Tuning a nanobody against a Rhodobacterales chemotaxis protein

The starting design is a 124-residue nanobody that sits against a mostly helical surface of its target, a chemotaxis protein from Rhodobacterales. All structures and binding effects described here are computed, not measured.

Target sequence: MSFGTGTVLPLRVATQRASSELEGLYMRLERLERGLDAVLVATPAALDTQSIGMLQELDMLRQSIGALADYLGQVAAETGSDGLVNTADALSAVPLRDMAERLGGRQKPAAAAGHPELF

Starting nanobody: QVKLEESGGGSVQTGGSLRLTCAASGRTSDIYAMGWFRQAPGKEREFVSGIVRISGRTGYADSVKGRFTISRDNAKNTVDLQMNSLKPEDTAIYYCAAEDEYGTEFLEEDFVYWGQGTQVTVSS

This is the structural model for those sequences.
Amino acid sequence: MSFGTGTVLPLRVATQRASSELEGLYMRLERLERGLDAVLVATPAALDTQSIGMLQELDMLRQSIGALADYLGQVAAETGSDGLVNTADALSAVPLRDMAERLGGRQKPAAAAGHPELF
Amino acid sequence: QVKLEESGGGSVQTGGSLRLTCAASGRTSDIYAMGWFRQAPGKEREFVSGIVRISGRTGYADSVKGRFTISRDNAKNTVDLQMNSLKPEDTAIYYCAAEDEYGTEFLEEDFVYWGQGTQVTVSS
Repeated sequence: MSFGTGTVLPLRVATQRASSELEGLYMRLERLERGLDAVLVATPAALDTQSIGMLQELDMLRQSIGALADYLGQVAAETGSDGLVNTADALSAVPLRDMAERLGGRQKPAAAAGHPELF
Repeated sequence: QVKLEESGGGSVQTGGSLRLTCAASGRTSDIYAMGWFRQAPGKEREFVSGIVRISGRTGYADSVKGRFTISRDNAKNTVDLQMNSLKPEDTAIYYCAAEDEYGTEFLEEDFVYWGQGTQVTVSS
């Protein structure tokens, strides 16, 4: 039986999967920032105080998401192997169907090559 | 767009140590995880160790746990594999590899960037 399939999971596995989803969001934000930087280089007239402030906010969001991923990853590493959690209600509350399937272990993480999933 | 370059391979006696380094260049922000695979003569390539760029989470093959340690330096875009207590069965070509998918179990098919490999030989 592979680790963490189904709705009853080791707490460590459930926590690590949440951390991994945040790592994915961090990488998607890195790509978004890189893309926006390229657009602003190509369109210098759009580089003003407001657009600089929006890039700073995006950077802060990315860093916050990375900090949460690291925090949950460390919590998962410290969690004993004996704890189980029933994730059925939590998974049904996730409206993003592909994310819910990954958190439940029924689907591999999405491939990010070329086209990040933003929604 | 990502290039990987291995160094540190060589010959050592049983019980010895070696340190392999992999340097990444190019669009290194596309890298989710880096790791090491190895292929001995007549055998299939197998996972050795991996490390996630953002979190530092590591994985090890059972055959190397307790003997090998993987580490990263994100400022230099390098990953090191410290190999201690080497055995003749560790003799292989060691490949650095990188993947751009998050949340993987370090599956070989998910690694899309590969180095040319470096020979490690452990003599009796």

Residues are numbered sequentially along each chain, not by an antibody scheme. The binder's CDR1 and CDR2 loops face a helical stretch that includes target E23, Y26, M27, E30 and R34, with binder R53 forming a salt bridge to E30. CDR3 reaches target S20, E21 and G24 and residues near the C-terminus. Each trial makes one swap in the current lead, initially the starting design, and only an improvement is carried forward.

1. Binder Y102, in CDR3, rests against target S20, E21, G24 and P109 and hydrogen-bonds to target R102. Does Y102D compromise binding relative to the current lead? Prediction: yes, it does. No reliable placement emerges for the variant. Aspartate could in principle pair with the target's arginine, but it is probably too short to replace a ring that spans several residues.

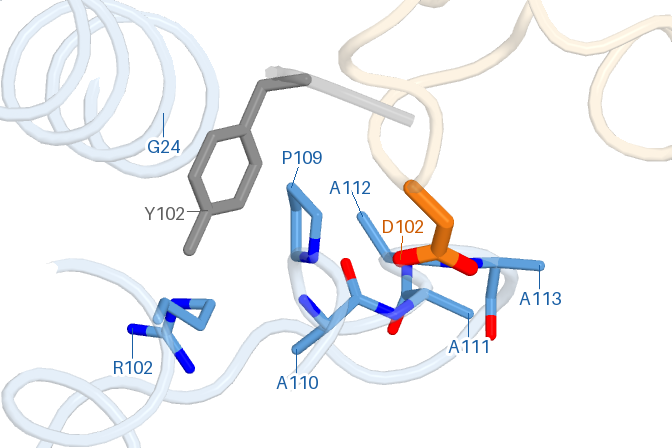
Y102D overlaid on the earlier design's pose near target G24, R102 and P109, with the old side chain gray, the new one orange and target residues blue. These views use one predicted model apiece and draw its polar contacts as dashes; the discussion ignores those that don't recur across predictions.

2. Binder S29, in CDR1, hydrogen-bonds to target R34. What would you expect from S29D? Prediction: roughly unchanged binding, so serine stays. The hydrogen bond becomes a salt bridge to R34. That arginine already pairs with binder D30, so a second acid may have little to add.

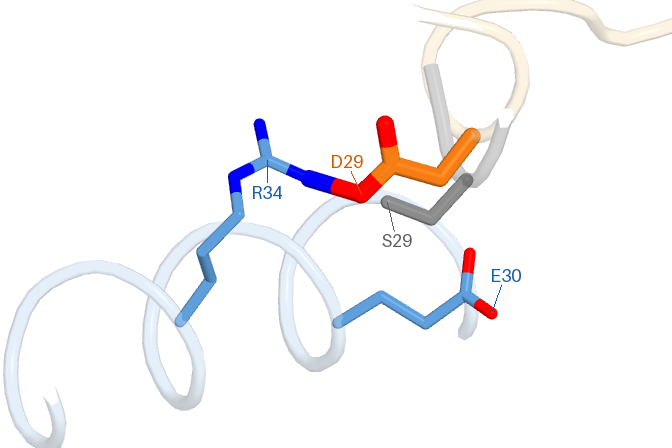
S29D beside target E30 and R34.

3. Binder D30, also in CDR1, forms a salt bridge with target R34. Does D30I weaken the interaction? Prediction: yes, severely. The modelled complex becomes uncertain. Isoleucine offers only hydrocarbon to a positively charged partner, so the lost charge pair is the likely cause.

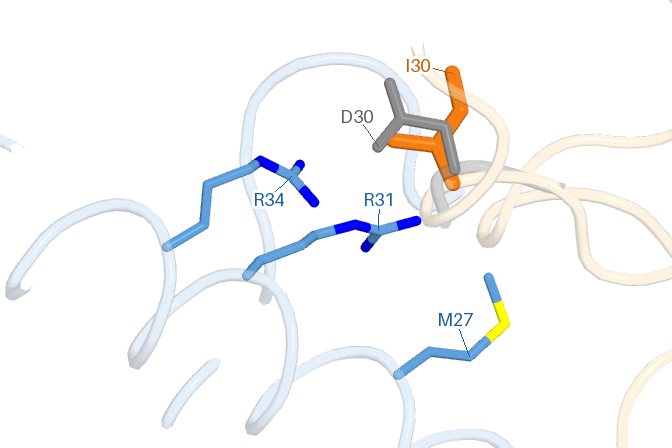
D30I overlaid on the earlier design's pose, with target M27, R31 and R34.

4. D30T replaces the same partner of target R34 with a small polar residue. Is binding gained or reduced? Prediction: greatly reduced. No trustworthy pose is found. Threonine can hydrogen-bond, but a neutral hydroxyl appears to be a poor substitute for a carboxylate here.

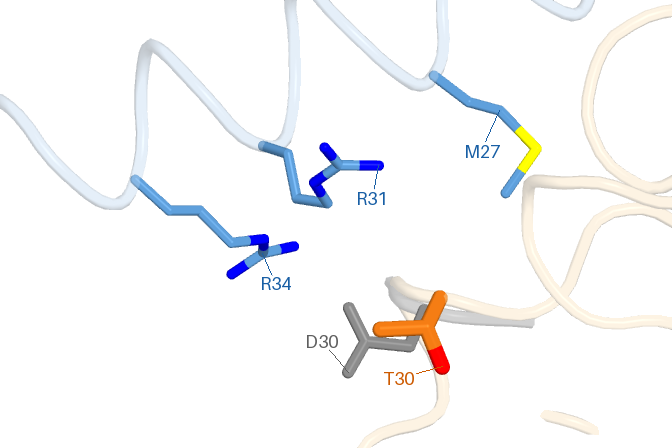
D30T near target M27, R31 and R34.

5. Binder E101, in CDR3, lies against target A111. Would E101W be worth keeping? Prediction: no, binding declines sharply. The variant has no dependable docking position. One contact with alanine does not explain so large a loss, though tryptophan may be too bulky, or the negative charge may matter.

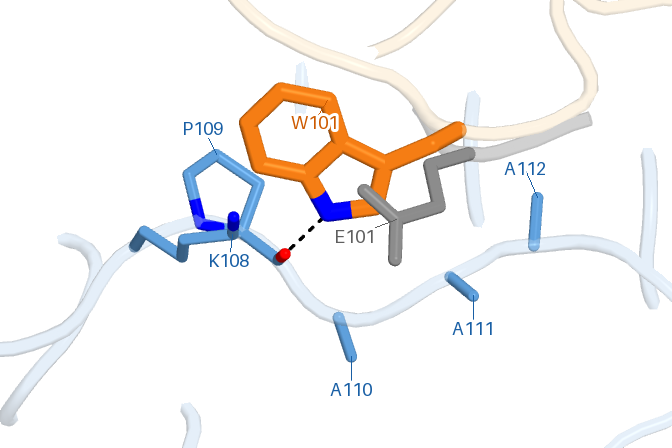
E101W beside the target stretch from K108 to A112.

6. Binder Y32, in CDR1, hydrogen-bonds to target E23 and leans on both E23 and M27. Does Y32D compromise binding? Prediction: yes, badly. The model cannot settle on an arrangement. Aspartate removes both ring and hydroxyl and brings a negative charge toward E23, any of which could hurt.

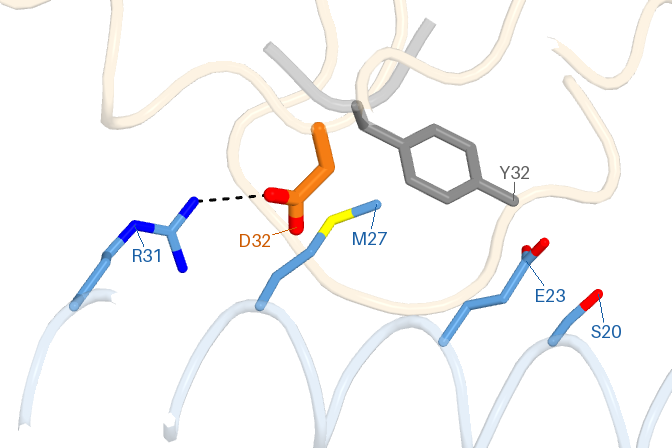
Y32D with target S20, E23, M27 and R31.

7. Y32F keeps the ring that meets target E23 and M27 but drops the hydroxyl that bonds to E23. What would you expect? Prediction: much weaker binding, most likely. The pose is again uncertain. Since only the hydroxyl is removed, its hydrogen bond looks important, which also fits the aspartate result.

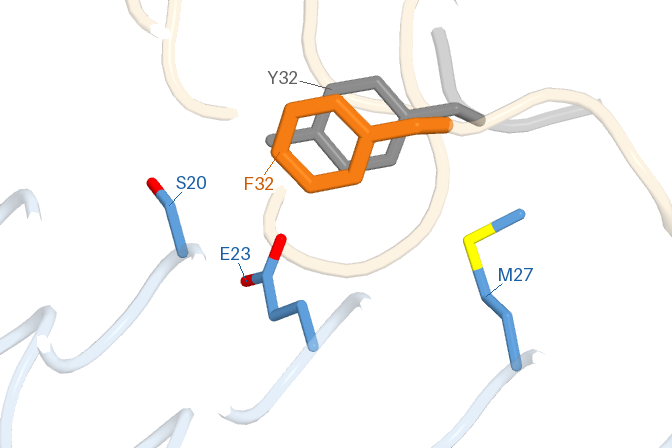
Y32F with target S20, E23 and M27.

8. Binder R57, in CDR2, lies against target Q16. Does R57L weaken the interaction? Prediction: yes, by a wide margin. No convincing complex results. Leucine keeps some hydrocarbon surface but lacks arginine's reach and charge, which may count with target E23 nearby.

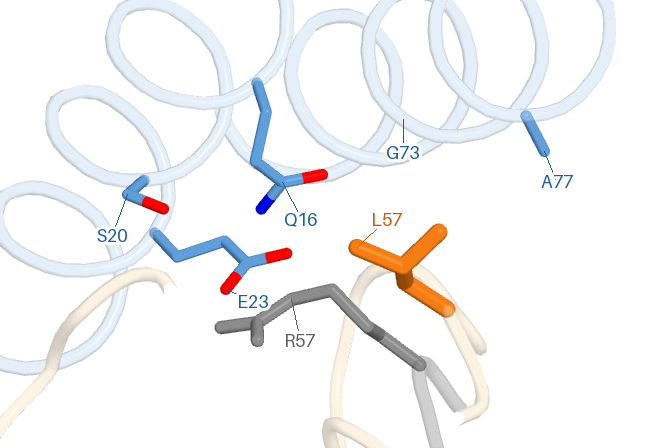
R57L among target Q16, S20, E23, G73 and A77.

9. R57S puts a short polar side chain in place of the arginine touching target Q16. Is binding gained or reduced? Prediction: heavily reduced. The binder's position is left unresolved. Polarity alone seems insufficient, perhaps because serine is both short and uncharged.

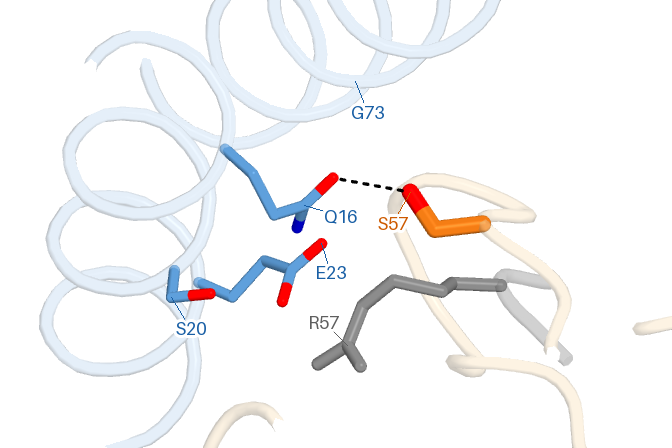
R57S near target Q16, S20, E23 and G73.

10. Back in CDR1, D30L exchanges the acid paired with target R34 for leucine. Would it be worth keeping? Prediction: no, binding falls steeply. There is no reliable pose. Leucine roughly shares aspartate's branched shape, so this result, with those for isoleucine and threonine, points to charge as the requirement.

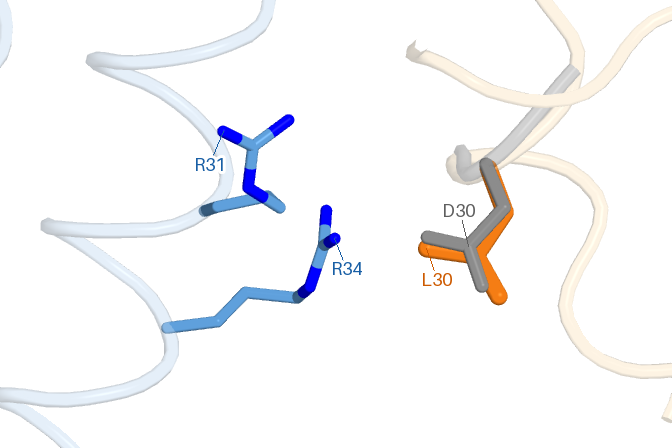
D30L beside target R31 and R34.

11. R57F replaces the CDR2 arginine next to target Q16 with an aromatic ring. Does it compromise binding? Prediction: yes, severely. The docking is doubtful. The Q16 contact alone does not explain why leucine, serine and phenylalanine all fare so poorly, but each lacks a long, positively charged side chain.

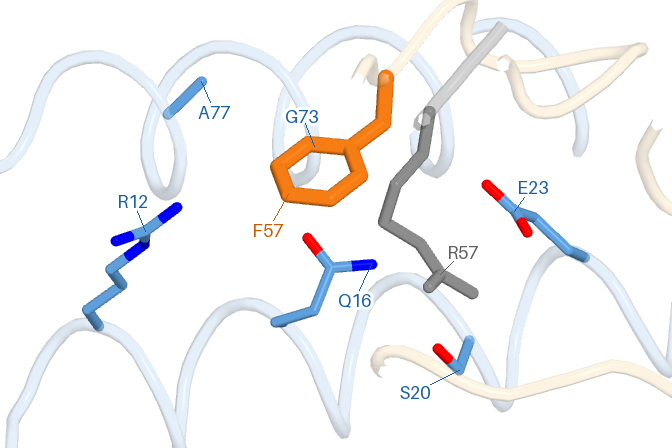
R57F with target R12, Q16, S20 and E23.

12. Y102K puts lysine where the binder's tyrosine covers target S20, E21, G24 and P109 and bonds to target R102. What would you expect? Prediction: weaker binding, probably. The model gives no firm placement. With both an acid and a base falling short, the tyrosine's broad ring and hydroxyl seem to matter more than charge.

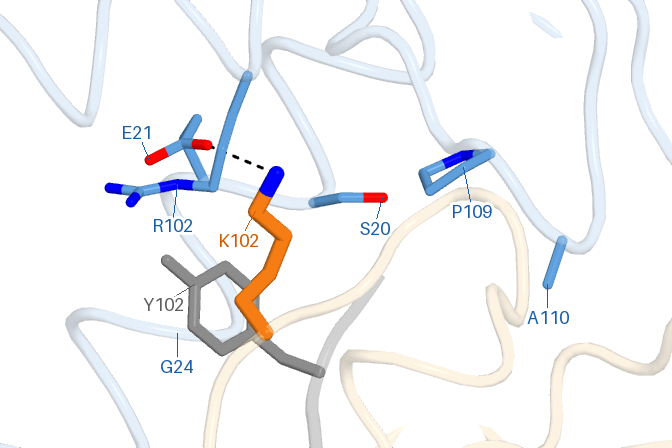
Y102K among target S20, E21, G24, R102 and P109.

13. Binder I54, in CDR2, sits against target Y26. Does I54T weaken the interaction? Prediction: yes, greatly. No credible bound arrangement appears. Threonine is branched like isoleucine but smaller and more polar, so it probably covers the target's aromatic ring less well.

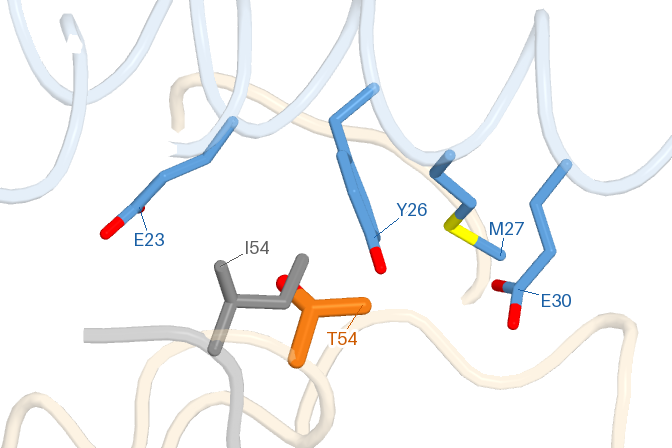
I54T near target E23, Y26, M27 and E30.

14. I54Y offers target Y26 a ring in place of the isoleucine it touches. Is binding gained or reduced? Prediction: sharply reduced. The variant cannot be placed with confidence. Tyrosine may be too large, and together with threonine it suggests that this spot favors a medium-sized, nonpolar side chain.

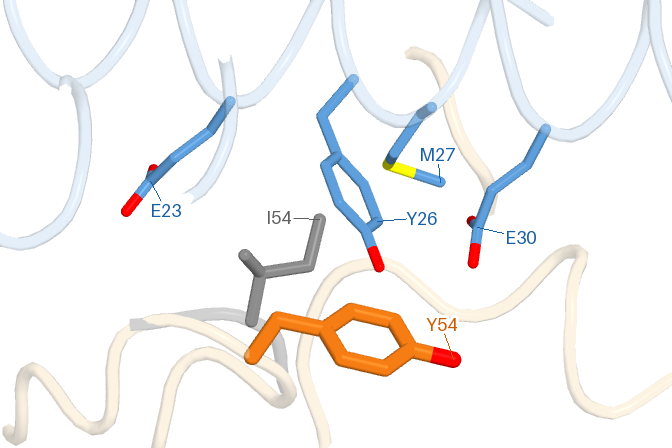
I54Y overlaid on the earlier design's pose, with target E23, Y26, M27 and E30.

15. Binder S55, in CDR2, hydrogen-bonds to target E23. Would S55T be worth keeping? Prediction: yes, binding improves, and this variant becomes the current lead. Threonine keeps the hydrogen bond and also nestles against target E23, A69 and D70. Elsewhere, binder I54 gains contact with target M27, binder R57 forms a salt bridge with target E23, and binder E109 forms one with target K108. The added methyl group probably fills a small gap and helps seat the loop, without sacrificing the hydroxyl.

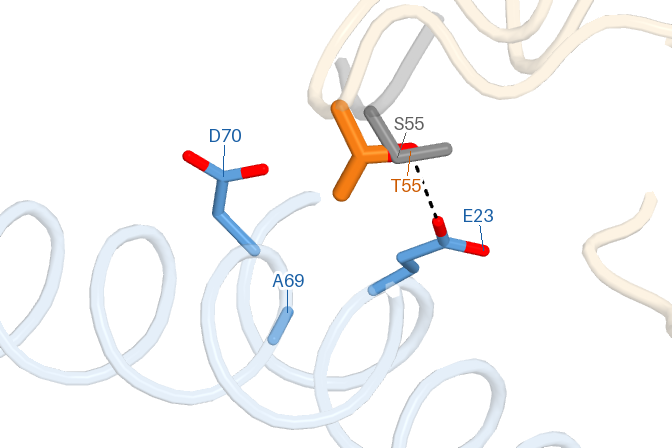
S55T with target E23, A69 and D70.

16. In the lead carrying S55T, binder T104 of CDR3 touches target Q16 and R17. Does T104Y compromise binding? Prediction: no, it is an improvement, and the swap is kept. Tyrosine gives up Q16 but lies across target R17, S20, E21, R102 and P109 and hydrogen-bonds to E21. Binder R57 gains a hydrogen bond to target S20, while the backbone of binder G103 loses one. Target R31 gains a backbone hydrogen bond from binder D100 and a salt bridge with binder E101. The larger ring likely helps by spanning two parts of the target while its hydroxyl finds an acidic partner.

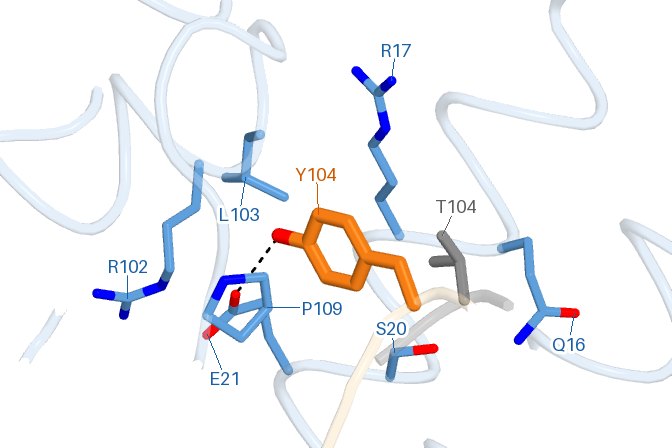
T104Y among target R17, S20, E21, R102 and P109.

The best design overall carries S55T and T104Y. It is predicted to bind far better than the starting nanobody, although its modelled interface is only moderately certain.

Final nanobody: QVKLEESGGGSVQTGGSLRLTCAASGRTSDIYAMGWFRQAPGKEREFVSGIVRITGRTGYADSVKGRFTISRDNAKNTVDLQMNSLKPEDTAIYYCAAEDEYGYEFLEEDFVYWGQGTQVTVSS

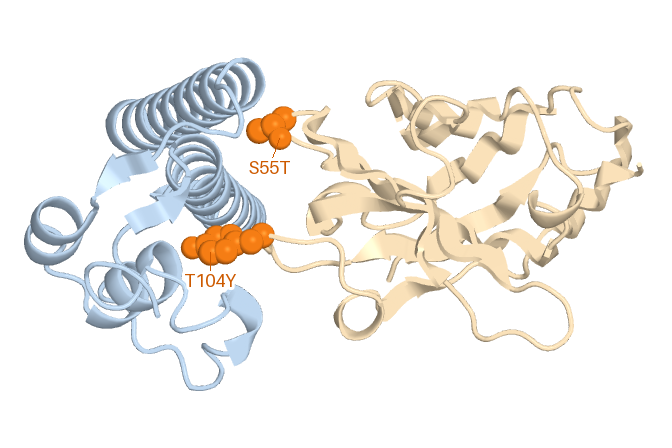
The whole final complex, with the target pale blue, the binder pale orange and the side chains changed by S55T and T104Y as orange spheres.

The predictions favor a binder that complements the charges along the target's helix. Target R34 wants an acid at binder position 30, while position 29 accepts serine or aspartate. Target E23 is a hub, best met by tyrosine at binder position 32, threonine at 55 and arginine at 57. In the final model, binder E101 pairs with target R31, and binder R53, which is never varied, pairs with target E30.

Shape matters too. Target Y26 and M27 favor a medium-sized hydrophobic residue, isoleucine, at binder position 54. The surface around target S20, E21, R102 and P109 favors tyrosines at binder positions 102 and 104, which provide both broad contact and hydrogen bonds.

The changes to avoid, by these predictions, are removing the binder's charges at 30 or 57, losing the hydroxyl at 32, putting a smaller polar or bulky aromatic residue at 54, placing tryptophan at 101, and trading the ring at 102 for a charge. Both predicted gains come from enlarging a small side chain while keeping a hydroxyl that can bond to a target glutamate.